# Designing a nanobody against coiled-coil-helix-coiled-coil-helix domain-containing protein 7

The target is coiled-coil-helix-coiled-coil-helix domain-containing protein 7 from Opiinae, possibly a single domain of it.

Target sequence: MAKNKSEIETVRQEAILKNPCFEESEGTRKCLEKNVYDRKPCFLYFENFKRCKQFWNIVKWTRRSEGIEPELPPPDERKKIKAEFMQKLHGQ

Starting nanobody, numbered sequentially: QVQLQESGGGVVGPGGSLRLACAFSGRNAPRTVKAWFRQTPGEERDFVAAISGSGRDKSYGDFVEGRFTITRDNAKNTVNLQMNFLKPEDTADYYCAAIYLHGYFILLLYWGQGTQVTVSS

This is the structural model for those sequences.
Amino acid sequence: MAKNKSEIETVRQEAILKNPCFEESEGTRKCLEKNVYDRKPCFLYFENFKRCKQFWNIVKWTRRSEGIEPELPPPDERKKIKAEFMQKLHGQ
Amino acid sequence: QVQLQESGGGVVGPGGSLRLACAFSGRNAPRTVKAWFRQTPGEERDFVAAISGSGRDKSYGDFVEGRFTITRDNAKNTVNLQMNFLKPEDTADYYCAAIYLHGYFILLLYWGQGTQVTVSS
């Protein structure tokens, strides 16, 4: 039996809390399911997920170096942190 | 004020090895995250490896596939990238970077000048 909506949302929120790349991993999974697990049409999803993981590791270690807790920022802070970094890395 | 200087680039045949070094200085330099990125003309910089301030945690780009090893020596203020089994695809400018936090939200990157690695067939 499928879980009720409240239980499903709770599990989803716990996953998002612990996994800053949850949406990226879900996009990859959905692409694979849509393409009968052929990886070739999903290349950009894999690259996006890979870059997401690399970025959040660097964020966590940098916050640890500075004594900031939690090391993984809570979900509501993540978009701002990523946007500021991408601006400095690529766009100024 | 963080300063970074890469060295050790050069030309090598496929399957060869190179050891890149990054000398760094500045306030908090022994505690900051260090990383290597690489760049080919017309492309964005690509992540190669990162190492935590203590040296205990490391992360590698997927294309590394176990061929590269990042290490650091905080007493000497150096970070090294040992690159083995080099492929033509590894040809790029390699940059050392130091990463720290300014305020709560802003990651700052300081870049070295880069060192060229060429793997020619």

All structures and binding outcomes here are computational predictions, and none has been measured.

## 1. L108I/L109G

This CDR3 mutant is predicted to bind much more weakly than the starting design. The binder's Leu108 originally rests against target Lys88, and Leu109 against Phe85 and Leu89. The mutant cannot be placed reliably. Glycine removes a hydrophobic side chain and loosens the backbone, a plausible cause, although Ile108 may contribute.

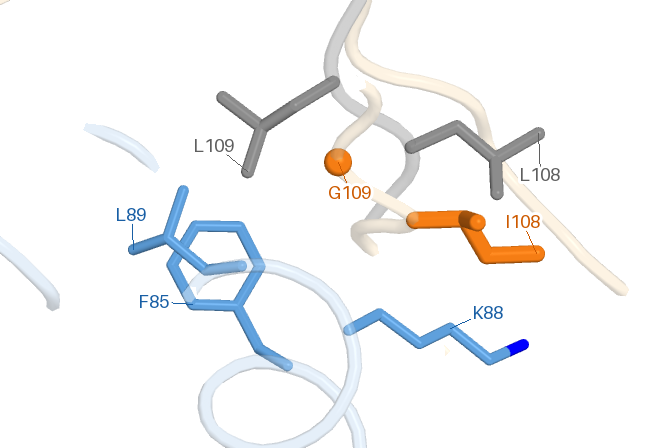
L108I/L109G near target Phe85, Lys88 and Leu89, with old side chains gray, new ones orange and target residues blue. Each close-up shows one of several predicted models, with close polar atoms joined by dashes; a bond that most other predictions lack is treated as absent in the text.

## 2. Y100R/L101A

With these CDR3 mutations, the modelled interface improves greatly. Tyr100 only grazes target Thr62 and Glu66, whereas Arg100 forms a salt bridge with Glu66. Ala101 replaces leucine's packing against that glutamate with a backbone hydrogen bond, and the binder's Tyr104 gains one to target Arg63. Complementary charge and reduced bulk may work together. Both mutations carry forward into the current lead.

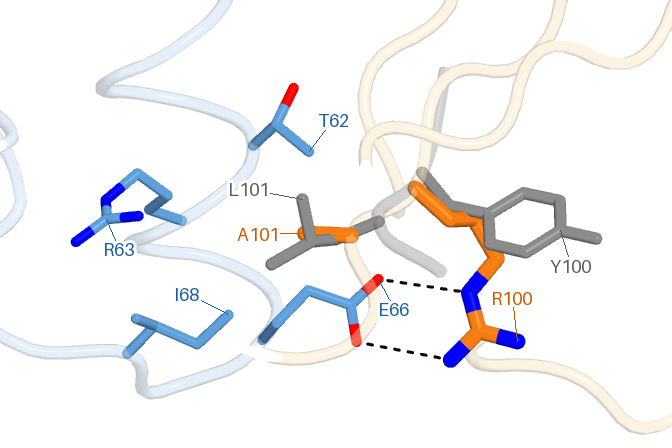
Y100R/L101A with target Thr62, Arg63, Glu66 and Ile68.

## 3. I99N/Y104R

This CDR3 pair is computed to be unfavorable. Asn99, like isoleucine, only brushes target Ile58, Thr62 and Phe85. Arg104 gains a salt bridge to target Glu77 and a hydrogen bond to the Glu69 backbone, but gives up tyrosine's packing against Ile68 and sits near positive Arg63. Repulsion, or a polar asparagine in largely nonpolar surroundings, may outweigh the gains.

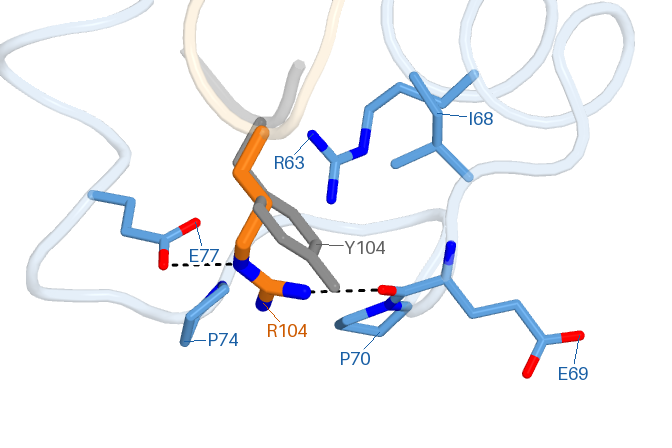
Y104R with target Arg63, Ile68, Glu69 and Glu77.

## 4. I99V/A101K

These CDR3 mutations are predicted to impair binding severely, and no dependable arrangement emerges. Valine shortens a side chain near target Ile58, Thr62 and Phe85. Lysine might seem suited to target Glu66, but Ala101 bonds to that residue through its backbone, and a long side chain may crowd the approach.

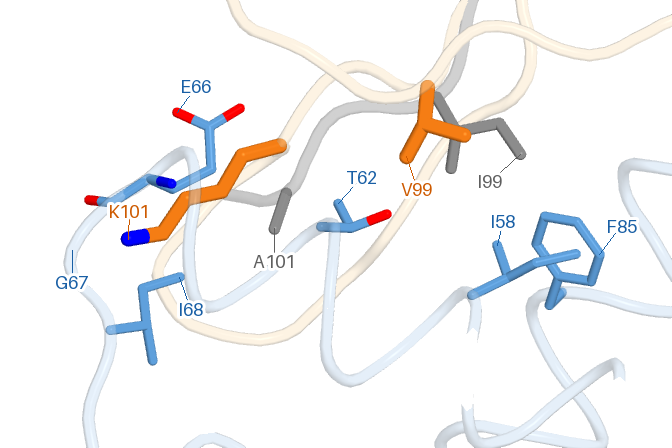
I99V/A101K laid onto the earlier pose, near target Ile58, Thr62, Glu66 and Phe85.

## 5. A101D/L109M

The modelled interface deteriorates sharply with this CDR3 pair, leaving the binder's position uncertain. Asp101 would bring negative charge close to target Glu66. Met109 replaces a branched leucine nestled against target Phe85, Lys88 and Leu89 with a more flexible chain. Either could be responsible.

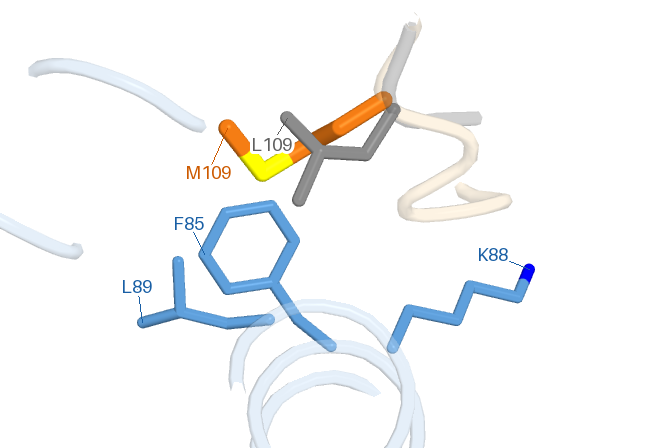
L109M laid onto the earlier pose, beside target Phe85, Lys88 and Leu89.

## 6. K58V/A101W

This mutant is predicted to bind more weakly. CDR2 position 58 skims target Trp61 before and after. In CDR3, Trp101 keeps the bond to target Glu66, adds one to Thr62 and spreads across Val59, Arg63, Ile68 and Ile81. However, the binder shifts, gaining some framework contacts while losing others with target Leu89 and His90. The bulky ring may fit only by displacing the binder.

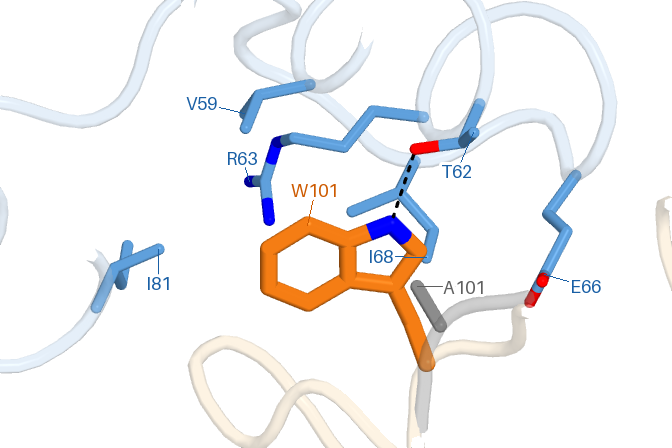
A101W among target Val59, Thr62, Arg63, Glu66, Ile68 and Ile81.

## 7. S59I/L107Y

Together these mutations are predicted to be harmless, with no clear gain, and neither is kept. In CDR2, Ile59 extends serine's contact with target Trp61 to Gln54 and Ile58. In CDR3, Tyr107 retains target Phe85, adds Thr62 and Ile81, and hydrogen-bonds through its backbone to Lys88. Extra contacts need not improve a prediction.

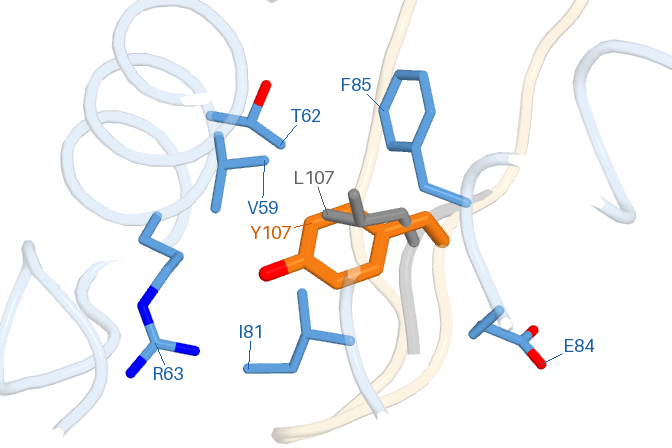
L107Y with target Thr62, Ile81 and Phe85.

## 8. S52M/R100W

This pair is computed to be strongly unfavorable and yields no trustworthy complex. Trp100 in CDR3 cannot reproduce arginine's salt bridge to target Glu66. In CDR2, methionine needs more room than Ser52, which already lies against target Trp61. Lost charge pairing and crowding are both plausible explanations.

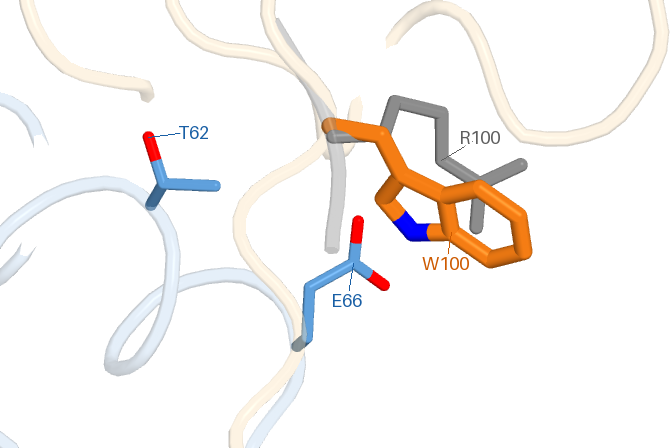
R100W laid onto the earlier pose, near target Thr62 and Glu66.

## 9. D57I/F105Y

Predicted binding is greatly impaired, and the mutant has no well-defined placement. In CDR2, Asp57 lies against target Trp61 and pairs with Arg64, a salt bridge isoleucine cannot make. In CDR3, tyrosine adds a hydroxyl to the ring that contacts target Glu77 and Ile81. Their effects cannot be separated.

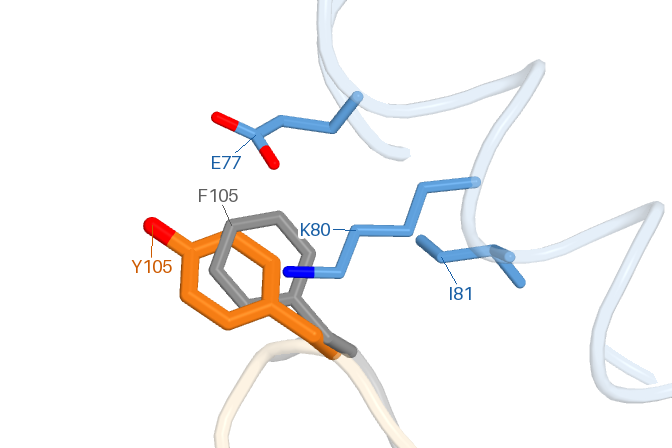
F105Y near target Glu77, Lys80 and Ile81.

## 10. V33I/L108F

These mutations are predicted to be very harmful, with no reliable binding geometry. Val33 in CDR1 already fits against target Trp61 and Thr62, so isoleucine may overfill the space. Leu108 in CDR3 has only marginal contact with target Lys88, which says little about how phenylalanine would fit.

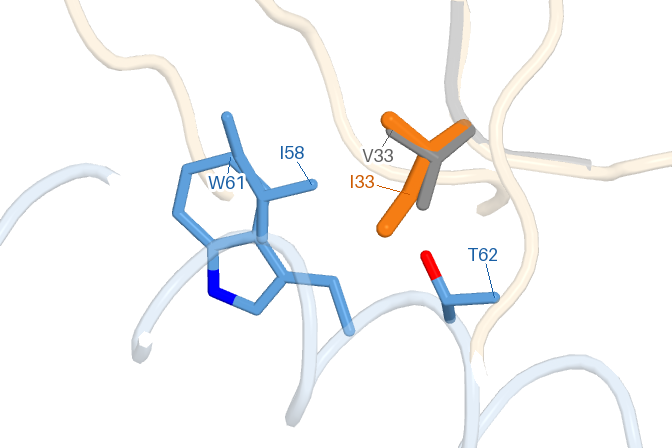
V33I laid onto the earlier pose, near target Ile58, Trp61 and Thr62.

## 11. K58T/G103R

This mutant is predicted to bind more tightly. Like their predecessors, Thr58 in CDR2 just grazes target Trp61, and Arg103 in CDR3 just grazes target Ile68. The binder's Tyr104 even loses its interactions with target Arg63 and Ile68, so the contacts do not explain the gain. Both mutations join the current lead.

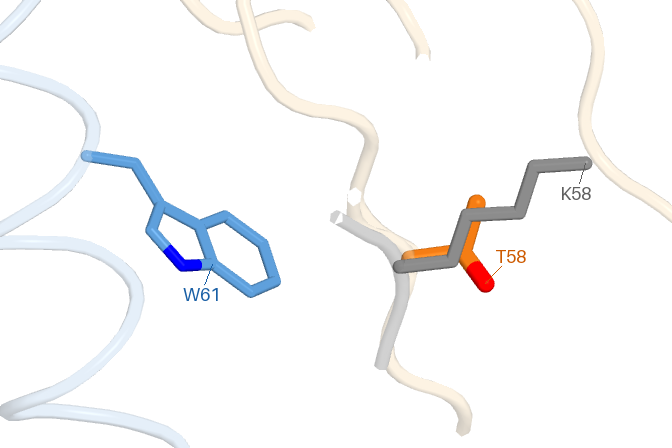
K58T beside target Trp61.

## 12. G53A/I99F

With this pair, the modelled interface deteriorates greatly. Ala53 in CDR2 brushes target Ser65, where glycine had no steady contact. Phe99 in CDR3 keeps isoleucine's contacts with target Thr62 and Phe85 and adds Ile58. Nothing in these contacts accounts for the decline, though the ring's shape or lost glycine flexibility could matter.

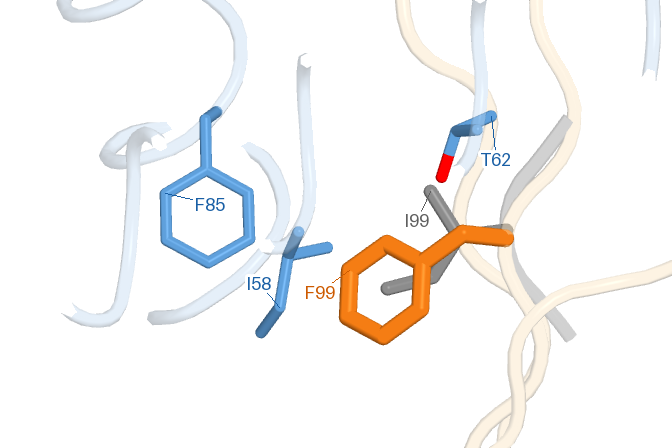
I99F with target Ile58, Thr62 and Phe85.

## 13. V33T/H102T

These mutations are computed to be roughly neutral and are not retained. Thr33 in CDR1, similar in size to valine, hydrogen-bonds to target Trp61 and Thr62. In CDR3, Thr102 exchanges histidine's slight contact with target Ile68 for a backbone bond to Arg63, while the binder's Ile99 loses contact with Thr62. The new bonds may only repay the cost of shedding water.

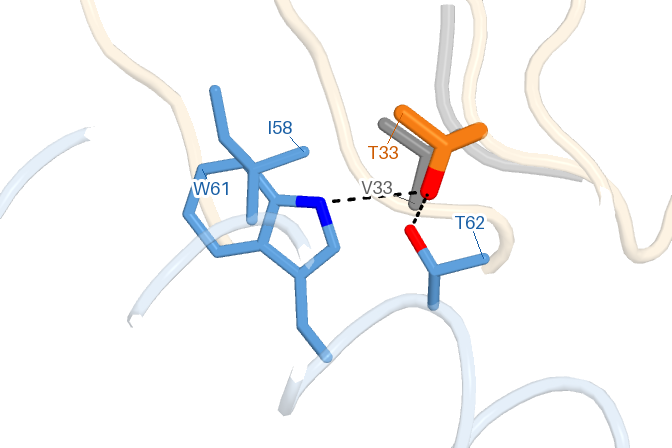
V33T with target Ile58, Trp61 and Thr62.

## 14. S59M/A101N

Much weaker binding is predicted for this mutant. Met59 in CDR2 reaches target Ile58 as well as Trp61. Asn101 in CDR3 keeps alanine's interactions with target Arg63 and Glu66 and hydrogen-bonds to Thr62. Elsewhere the framework gains contacts, but binder Ala50 loses target Ile58, and binder Tyr60 loses its bond to Gln54. As with Trp101, extra bulk may unsettle the fit, although Met59 could share the blame.

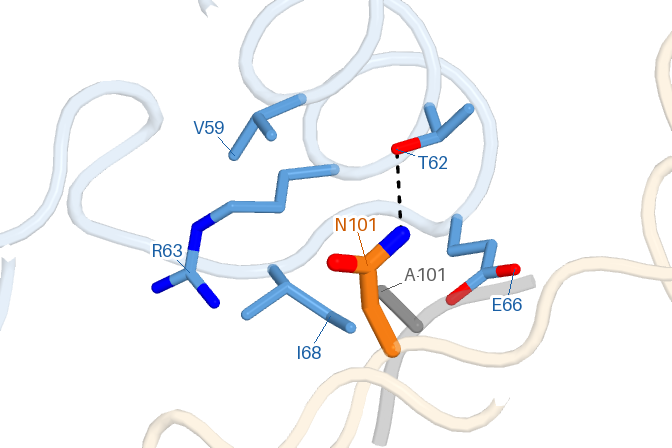
A101N with target Val59, Thr62, Arg63, Glu66 and Ile68.

## 15. N28S/D57N

Predicted binding is essentially unchanged, so the current lead stays. CDR1 position 28 has no lasting target contact with either residue. Asn57 in CDR2 still lies against target Trp61 but loses the salt bridge to Arg64. That bridge therefore looks dispensable and is unlikely, alone, to explain the D57I/F105Y result.

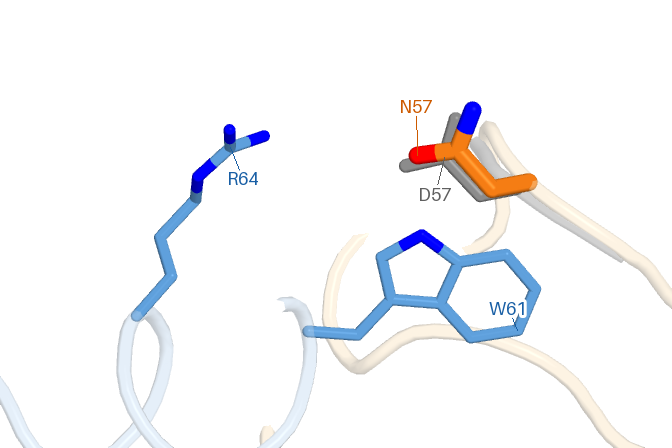
D57N near target Trp61 and Arg64.

## 16. R100L/L107M

This CDR3 pair is computed to be highly unfavorable. Leu100 loses the salt bridge to target Glu66 and makes no steady contact. Met107 keeps target Ile81 and gains Val59 and Thr62, but gives up Phe85 and the backbone bond to Lys88. Together with S52M/R100W, this suggests that Arg100 matters, though neither mutant isolates it.

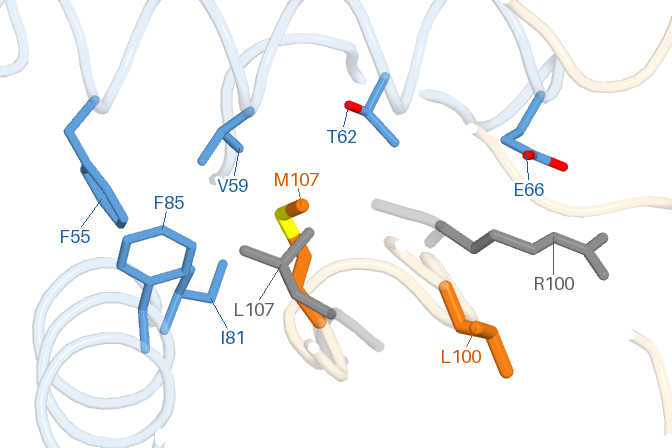
R100L/L107M with target Val59, Thr62, Glu66, Ile81 and Phe85.

## The final design

The best design overall is mutant 11, carrying K58T/Y100R/L101A/G103R. It is predicted to bind much more tightly than the starting nanobody, with moderate confidence in the modelled interface.

Final sequence: QVQLQESGGGVVGPGGSLRLACAFSGRNAPRTVKAWFRQTPGEERDFVAAISGSGRDTSYGDFVEGRFTITRDNAKNTVNLQMNFLKPEDTADYYCAAIRAHRYFILLLYWGQGTQVTVSS

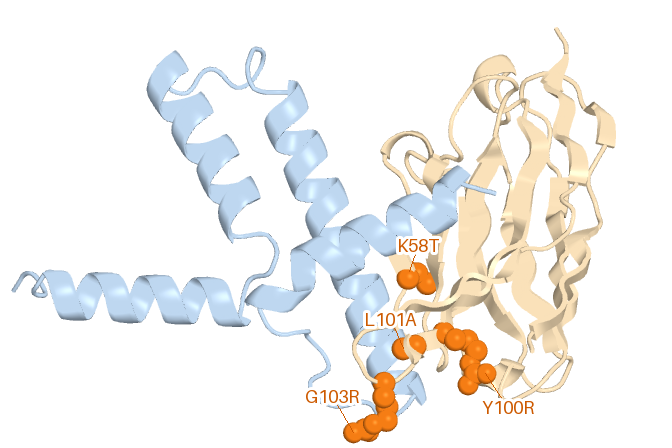
The final complex, with the target pale blue, the binder pale orange and side chains that differ from the start as orange spheres.

## What the predictions favor for this target

The predictions favor a positive side chain at binder position 100 and a small one at 101, with Arg100 and the Ala101 backbone both engaging target Glu66. Hydrophobic CDR3 residues carry much of the remaining interface: Ile99 meets target Thr62 and Phe85, Phe105 meets Pro73, Pro74 and Ile81, and Leu107 and Leu109 together cover Ile81, Phe85 and Leu89.

Around target Trp61, compact binder residues at 33, 52 and 57 are favored, and position 57 apparently need not be charged. Thr58 and Arg103 are favored as a pair, for unclear reasons.

The predictions argue against enlarging Ala101, making position 100 hydrophobic, or replacing Ile99 or Leu109. Because every mutant pairs two mutations, these single-position preferences remain inferences.